# Tuning an antibody Fv against an NAD(P)H-dependent oxidoreductase

The target was a bacterial NAD(P)H-dependent oxidoreductase.

Target sequence: MNETYDVAVLVGSLRKESFNRKVANALAELAPPELKLEIVEIGQLPLYNQDLDANPPAAWKTFRERVKRADAVLFVTPEYNRGIPAPLKNAIDVGSRPYGQSVWNDKPGAVVSVSPAAIGGFGANHHLRQSLVFLNVPAMQQPEAYIGGADKLFDASNKLVNEGTRKFLQAFMQSFAAWISTNAK

Starting Fv, numbered sequentially along each chain: VH: EVQLVQSGAEVKKPGESLKISCKGSGYDFTFYWIGWVRQMPGKGLEWMGMIDPYDSDIRYSPSFQGQVTISADKSITTAYLQWSSLKASDTAMYYCARRIGPRNSIGFDPWGQGTLVTVSS VL: DIVMTQTPLSSPVTLGQPASISCRSSQSLLFLSVNNYVSWLQQRPGQPPRLLIYKASIRASGVPDRFSGSGAGTDFTLKISRVEAEDVGVYYCMQTVQFSKTFGGGTKVEIK

Co-folded model of the target and the binder:
């Protein structure tokens, strides 16, 4: 049995029936066996506030520890107002502090945007990548993943039924496995 | 300084139990797997298994499955190797080693100083 | 389990001369089509093993540049460009592709 990389998956939508969560689950099933994907919940994180740095909430500590120990991060985000949702931005902010102790630094990453719209969350995808540049996350550049028409991709059992999307996501995860192997420090 | 410090040498009789320890310091203990390696006198290295101290996920070598118990106590940053009933053939040097990860994937550094276990009647 | 076959068993070397150690695996050590996951360890007399090389060719921190690793797939080599007295000991290759690690049988390097 081959070694595995631990991949922390951050889902931007908190909705229970989120297309983003459905795509995240599909990515976990389609990933090569060398990648172990786990969704890290972000909805419980108190808003980042620098006044709390000296006495951080337990939820922040738990989140920081979980992301810090992961070999890689996979962002699965909807597009809200051409950007990432507030909970995801908050998770990024929480993980970036305390100053000089960011859990993001040098951590290989990838971004998948998911939307019912045809442009597949293009704005949110690049909004997030802007933050990842500053946080020194080596994000996989190719292939890019803008998953449009998300409302038509799954059946009533939440199974991914669009064959073209399935093949694309499988290839995406194979590329990401290679990216992690090259860039994990 | 990252260090793994093992418990001292043991002299035991067949049938006795034994638990040896490996204490990690100078790093975040739950971030890295700890492996155990046997070296019989005058012989090479044999992989026994490893543990993730974060959640106590344990992976044994097939040759050692059921022969030993690997465990960890993250509150005192210590991993353990344990026998319920020692055999003379368990006479060996035992090392612990830290897997380089979660980041630089695949190597073991540092290694503990070793624990000599002697089992004789 | 991946079998690691190491040659020679013993390498007596004149001080200042090169040494070369070979390691062959029963199956490819190329992981995810990117890196060859083989490590080389040094065990000096009376000491624990220590990491010299990982990912076939990357020197661990503090390892002198006279040590180099090369190879791909199933065939790997550790070279010492100029053997020094402190290099006496047993060298092991180790595959790290699988959870169940396996070692070569060891090569004893000694000064003639």
């Amino acid at each position: 049995m081959n070694e595995t990389y631990d991949v922390a998956v951050l889902v931007g939508s908190l909705r229970k029936e989120s297309f983003n969560r459905k795509v995240a689950n599909a990515l976990a099933e389609l990933a090569p066996p060398e990648l172990k994907l786990e969704i890290v919940e972000i909805g419980q994180l108190p808003l980042y506030n620098q006044d709390l740095d000296a006495n951080p909430p337990a939820a922040w500590k738990t989140f920081r520890e979980r992301v810090k120990r992961a070999d890689a991060v996979l962002f699965v985000t909807p597009e809200y107002n051409r950007g990432i949702p507030a909970p995801l931005k908050n998770a990024i902010d929480v993980g970036s502090r305390p100053y000089g102790q960011s859990v993001w630094n040098d951590k290989p990453g990838a971004v998948v945007s998911v939307s019912p719209a045809a442009i597949g969350g293009f704005g949110a995808n690049h909004h997030l990548r802007q933050s990842l540049v500053f946080l020194n996350v080596p994000a996989m550049q190719q292939p890019e993943a803008y998953i449009g028409g998300a409302d038509k991709l799954f059946d009533a059992s939440n199974k991914l039924v669009n064959e073209g999307t399935r093949k694309f996501l499988q290839a995406f995860m194979q590329s990401f496995a290679a990216w992690i192997s090259t860039n994990a420090k | 300084e990252v260090q793994l410090v093992q418990s001292g040498a043991e002299v035991k009789k067949p049938g006795e139990s034994l638990k040896i320890s490996c204490k990690g310091s100078g790093y975040d203990f739950t971030f890295y797997w700890i492996g155990w390696v046997r070296q019989m006198p005058g012989k090479g290295l044999e992989w026994m298994g490893m543990i993730d101290p974060y959640d106590s996920d344990i992976r044994y070598s097939p040759s050692f499955q059921g022969q030993v118990t690997i465990s960890a106590d993250k509150s005192i940053t210590t991993a353990y190797l344990q026998w319920s009933s020692l055999k003379a053939s368990d006479t060996a040097m035992y090392y612990c080693a830290r897997r380089i990860g979660p980041r630089n994937s695949i190597g073991f550094d540092p290694w503990g100083q070793g624990t000599l276990v002697t089992v004789s009647s | 389990d991946i079998v690691m076959t190491q040659t020679p068993l013993s390498s007596p070397v004149t001080l200042g001369q090169p040494a070369s150690i070979s390691c062959r695996s029963s199956q490819s050590l190329l992981f995810l089509s990117v890196n060859n996951y083989v490590s080389w360890l040094q065990q000096r007399p009376g000491q624990p093993p220590r990491l010299l090389i990982y990912k076939a060719s990357i020197r661990a921190s503090g390892v002198p540049d006279r040590f180099s690793g090369s190879g791909a797939g199933t065939d790997f080599t550790l070279k010492i460009s100029r053997v020094e007295a402190e290099d006496v000991g047993v060298y092991y290759c180790m595959q790290t592709v699988q959870f169940s690690k396996t070692f070569g049988g060891g090569t004893k390097v000694e000064i003639k």

Every structure and binding outcome here was predicted, not measured.

## Heavy CDR3 and target Glu3

The first mutant combined heavy Arg99Asn with heavy Arg103Ile, and it ranked far worse than the starting design, which remained the template. Heavy Arg99 had formed a salt bridge with target Glu3, while heavy Arg103 lay against target Lys185, near the like charge of target Lys107. The mutant could not be placed reliably on the target. Losing the salt bridge was a plausible cause, but either mutation could have contributed.

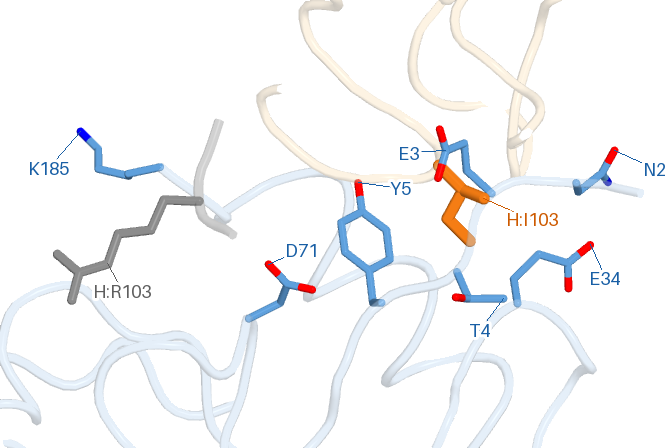
Heavy Arg103Ile overlaid on the template's pose near target Glu3, Tyr5, Asp71 and Lys185, with the old side chain gray, the new one orange and target residues blue. The close-ups each come from a single predicted structure, whose polar contacts are dashed; the text follows the consensus of the predictions, so the two can differ.

Heavy Arg99Asp, on its own, sent computed binding sharply down. It put a negative charge where arginine had paired with the negative target Glu3, and no dependable binding mode emerged. An attraction had probably become a repulsion.

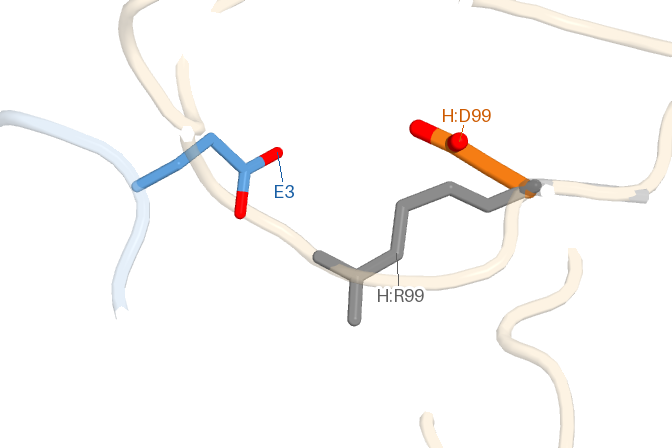
Heavy Arg99Asp overlaid on the template's pose, beside target Glu3.

## The CDR1 loops and the target's helices

Light Val34Ile was predicted to be highly damaging. The valine had nestled against Ala178, Ser181 and Thr182 on a target helix. Isoleucine is only one carbon larger, yet the model no longer settled on a complex, suggesting that this spot had little room to spare.

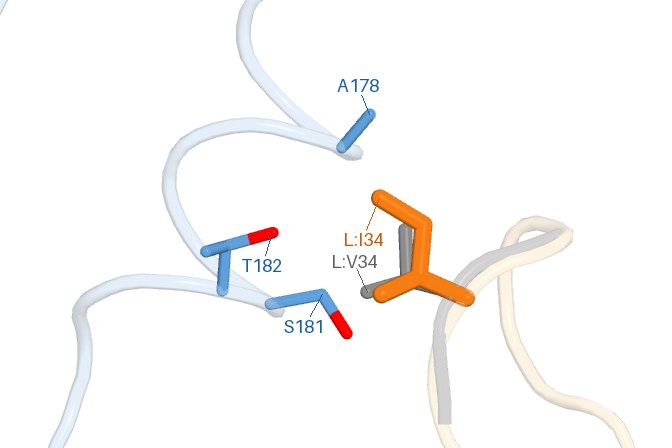
Light Val34Ile with target Ala178, Ser181 and Thr182.

Heavy Phe31Gln was predicted to be tolerated, ranking about level with the template. The ring had rested on target Glu65 and Lys68. Glutamine instead lay along target Lys68 and Arg69 and hydrogen-bonded to the latter's backbone, perhaps making up for the lost aromatic packing. The mutation was not kept.

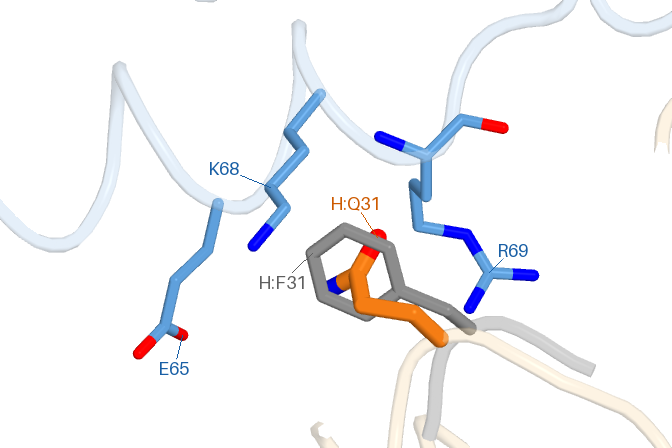
Heavy Phe31Gln with target Glu65, Lys68 and Arg69.

With light Tyr37Arg, predicted affinity increased, and this mutant became the template. Tyrosine had hydrogen-bonded to target Tyr5 and Ser181, whereas arginine kept only the bond to Tyr5. Light Leu32 now reached target Ser181, and heavy Phe31 lost touch with target Glu65. A flexible hydrogen-bond donor may have let the light loop settle better against the helix, though the contacts did not clearly explain the gain.

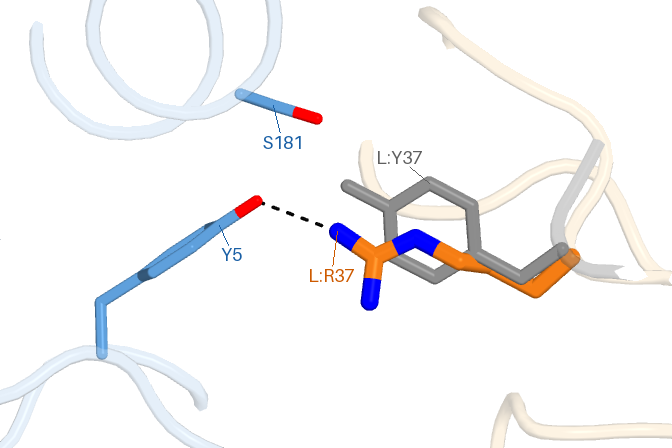
Light Tyr37Arg with target Tyr5 and Ser181.

## The CDR3 loops and the target's termini

Pairing light Gln98Leu with light Phe99Tyr was predicted to destabilize the complex severely. Light Gln98 had touched target Met1, while light Phe99 made a backbone hydrogen bond with Met1 and lay along the target from Met1 to Thr4. The mutant's placement was too uncertain to interpret, and the effect of removing an amide could not be separated from that of adding a hydroxyl.

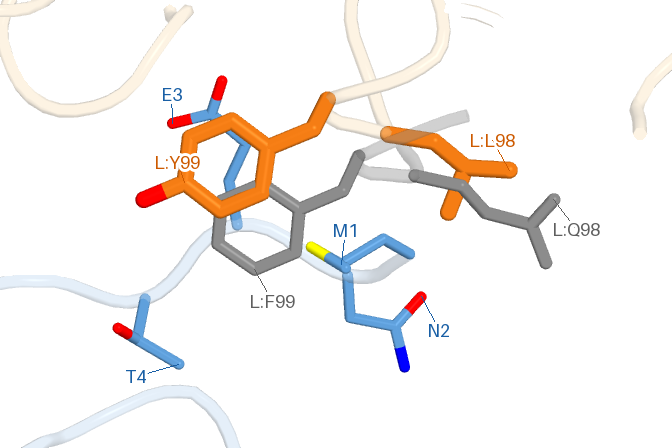
Light Gln98Leu and Phe99Tyr with target Met1 through Thr4.

Heavy Arg103Trp ranked far worse. In this template the arginine contacted target Asp71 and Ala184, still close to target Lys107. Tryptophan removed the like charge but left no trustworthy model of the complex, possibly because its broad, rigid ring could not fit where a flexible chain had.

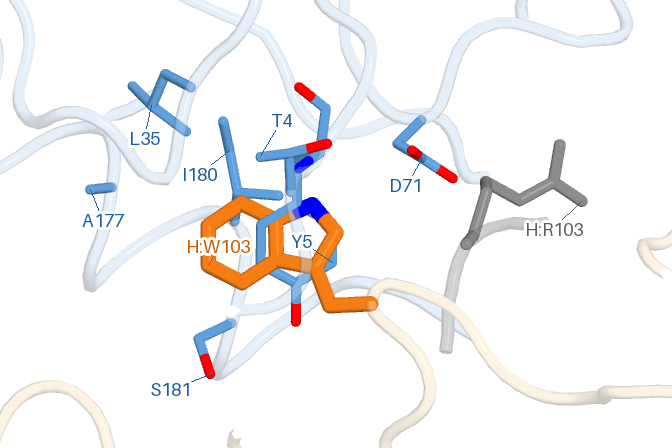
Heavy Arg103Trp overlaid on the template's pose, near target Tyr5, Asp71, Ile180 and Ser181.

Light Val97Asp together with light Phe99Leu caused a steep decrease in predicted affinity. The original residues had held the target's N-terminus backbone to backbone, light Val97 at Glu3 and light Phe99 at Met1. No reliable pose remained. Aspartate may have been repelled by target Glu3, although the leucine could also have been responsible.

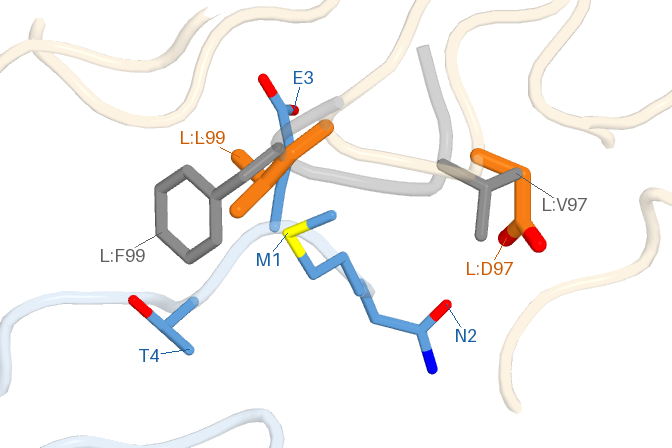
Light Val97Asp and Phe99Leu with target Met1 through Thr4.

Heavy Gly107Ala left computed binding essentially unchanged and was not carried forward. Neither residue made a lasting contact with the target, although neighboring heavy Ile106 came to rest on target Glu3. The loop apparently had room for a methyl group but gained little from it.

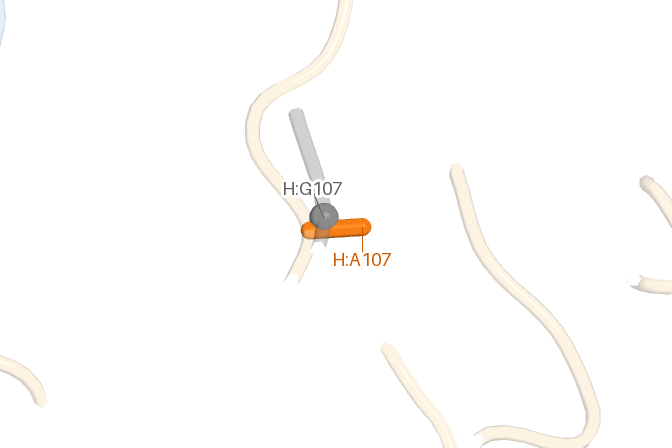
Heavy Gly107Ala, with no target residue near enough to draw.

## Heavy CDR1 beside target Lys68

Heavy Phe31Gln returned, now alongside light Arg37, and ranked worse than the template. Here the ring had covered target Lys68 and Arg69, while glutamine touched only Lys68, without its earlier backbone bond. A salt bridge formed between heavy Asp28 and target Lys68, and light Arg37 bonded to target Ser181. However, light Leu32 drew away from target Ser181, and light Phe99 from target Thr4. Glutamine seemed an adequate substitute only when it could also engage target Arg69.

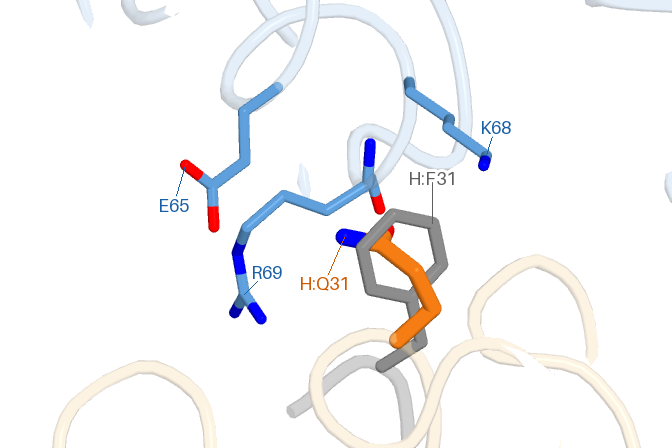
Heavy Phe31Gln beside target Glu65, Lys68 and Arg69.

## Around target Glu3, Asp71 and Lys185

Computed binding went down with light Val97Leu. Leucine preserved the backbone bond to target Glu3 and added contact with target Asn2, but packing was lost between light Leu32 and target Ser181 and between light Phe99 and target Thr4. The longer side chain may have nudged the target out of its close fit.

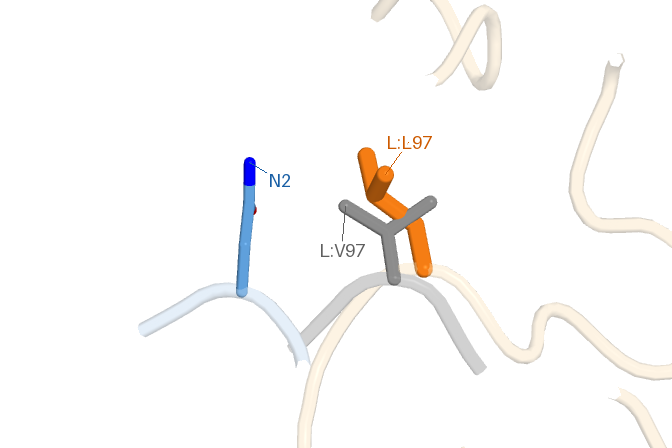
Light Val97Leu with target Asn2.

Heavy Arg103Gly combined with light Phe99Val was predicted to stabilize the complex greatly, and both entered the template. Glycine removed the positive charge near target Lys107, and its backbone hydrogen-bonded to target Asp71, which arginine had only leaned against. On either side, heavy Pro102 gained packing with target Ala184 and Lys185, and heavy Asn104 bonded to target Glu3.

Light Val99 covered less of the N-terminus than phenylalanine had, but kept the backbone bond to target Met1 and the contact with Glu3. Light Asn35 lost its bond to the side chain of target Ser181. The new contacts suggested that glycine let heavy CDR3 lie closer to the target, but neither mutation was tested alone, so the credit belonged to the pair.

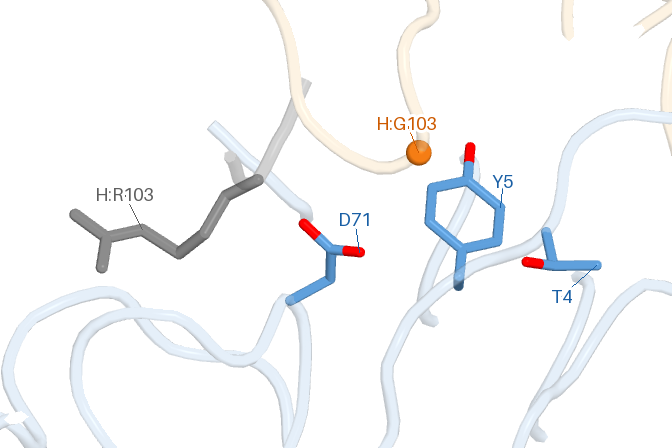
Heavy Arg103Gly, with the earlier binder overlaid on the new pose, near target Thr4, Tyr5 and Asp71.

Heavy Gly101Thr decreased predicted affinity. Glycine had made no consistent target contact, whereas threonine met target Lys185. Heavy Pro102 lost its hold on target Ala184 and Lys185, and heavy Phe31 left target Arg69. In exchange, heavy Asn104 touched target Tyr5, heavy Ser105 bonded to target Glu3, and light Asn35 regained its bond to target Ser181. Threonine probably reshaped the loop at a cost these additions could not repay.

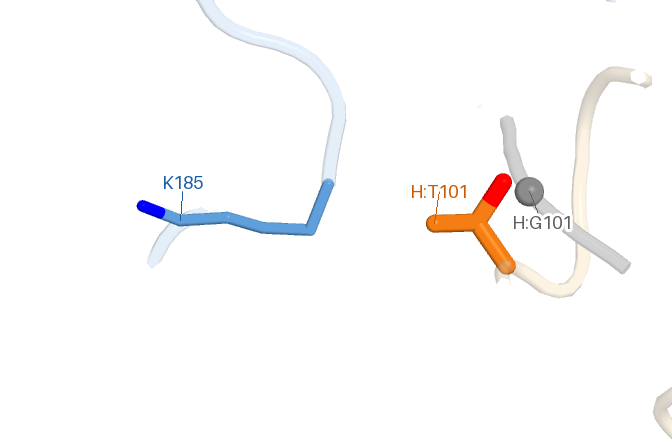
Heavy Gly101Thr with target Lys185.

Heavy Ile58Thr plus light Lys101Arg ranked about the same as the template, and neither was adopted. Heavy position 58 had no persistent contact with the target before or after. Light Arg101 maintained lysine's salt bridge to target Glu3, suggesting that either positive side chain could serve in this setting.

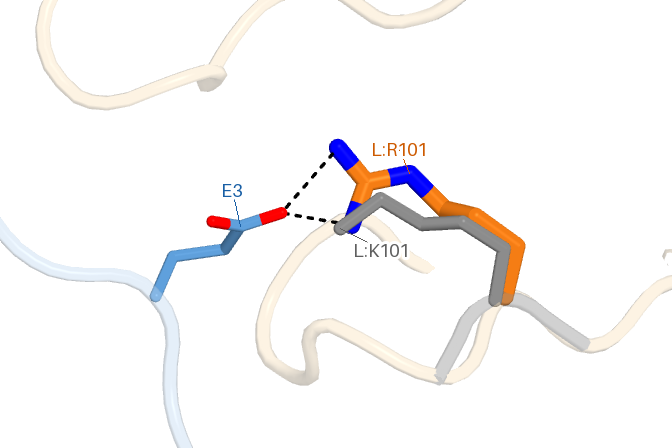
Light Lys101Arg with target Glu3.

Heavy Ile100Arg was predicted to be tolerated, with no real gain, so the template stood. Neither side chain steadily engaged the target. Heavy Pro102 picked up contact with target Tyr5, and light Val99 with target Met1, while heavy Gly103 lost its bond to target Asp71. These shifts may have cancelled out.

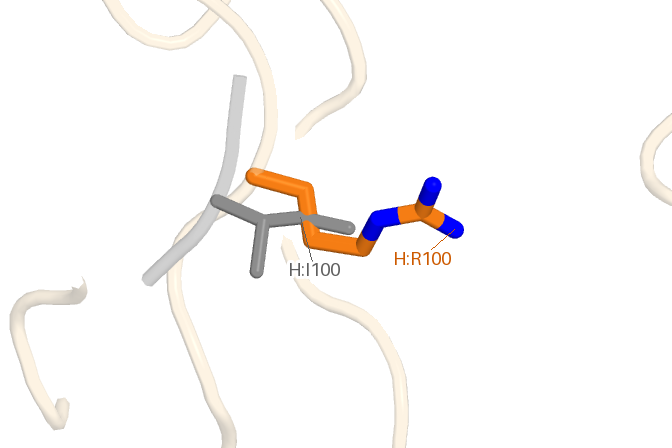
Heavy Ile100Arg, with no target residue close enough to show.

Combining heavy Gly101Thr with light Lys101Arg drove computed binding far down. Threonine touched target Lys185 and bonded to its backbone, while arginine kept the salt bridge to target Glu3 and also pressed against it. Hydrogen bonds appeared from heavy Asn104 to target Asp71 and from light Asn35 and Lys55 to target Ser181. But heavy Pro102 again lost target Ala184 and Lys185, and heavy Gly103 lost target Asp71. Loop distortion was again plausible, though the contacts did not fully explain why the pair fared worse than threonine alone.

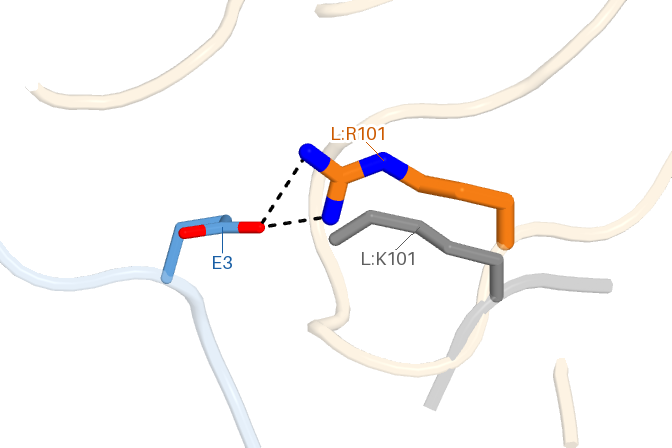
Light Lys101Arg beside target Glu3.

## The whole interface

The best design carried light Tyr37Arg, heavy Arg103Gly and light Phe99Val, and it ranked far better than the starting Fv.

Final sequence: VH: EVQLVQSGAEVKKPGESLKISCKGSGYDFTFYWIGWVRQMPGKGLEWMGMIDPYDSDIRYSPSFQGQVTISADKSITTAYLQWSSLKASDTAMYYCARRIGPGNSIGFDPWGQGTLVTVSS VL: DIVMTQTPLSSPVTLGQPASISCRSSQSLLFLSVNNRVSWLQQRPGQPPRLLIYKASIRASGVPDRFSGSGAGTDFTLKISRVEAEDVGVYYCMQTVQVSKTFGGGTKVEIK

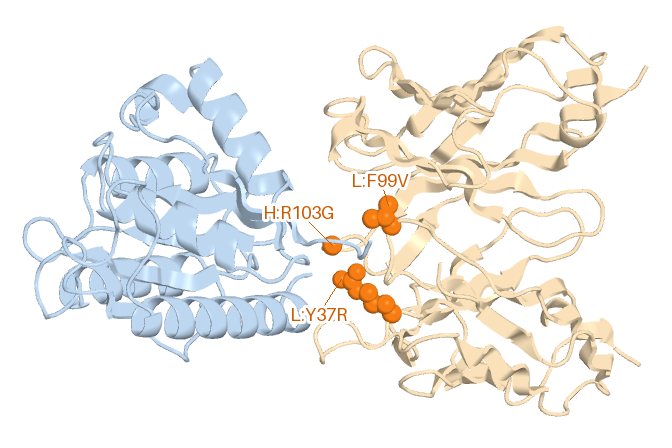
The final complex, with the target pale blue, the binder pale orange and side chains that differ from the start as orange spheres.

At the target's N-terminus, the predictions favored positive partners for Glu3: arginine at heavy 99 and lysine at light 101, where arginine was tolerated in only one of its two pairings. Heavy Asn104 added a hydrogen bond, and valines at light 97 and 99 held the target's backbone.

Along the C-terminal helix and nearby target Tyr5, the favored design used hydrophobic light Phe31 and Leu32, a compact light Val34, and hydrogen bonds from light Asn35 and Arg37. At the helix bearing target Glu65 and Arg69, it used aromatic heavy Phe31 and Tyr54, with acidic heavy Asp52 pairing with Arg69. In heavy CDR3, it had glycines on both sides of Pro102, with the loop reaching target Asp71, Ala184 and Lys185.

The predictions disfavored an acid at heavy 99 and the bulkier residues tried at light 34, light 97, heavy 101 and heavy 103. Preserving the existing close fit generally served computed binding better than adding hydrogen bonds at its expense.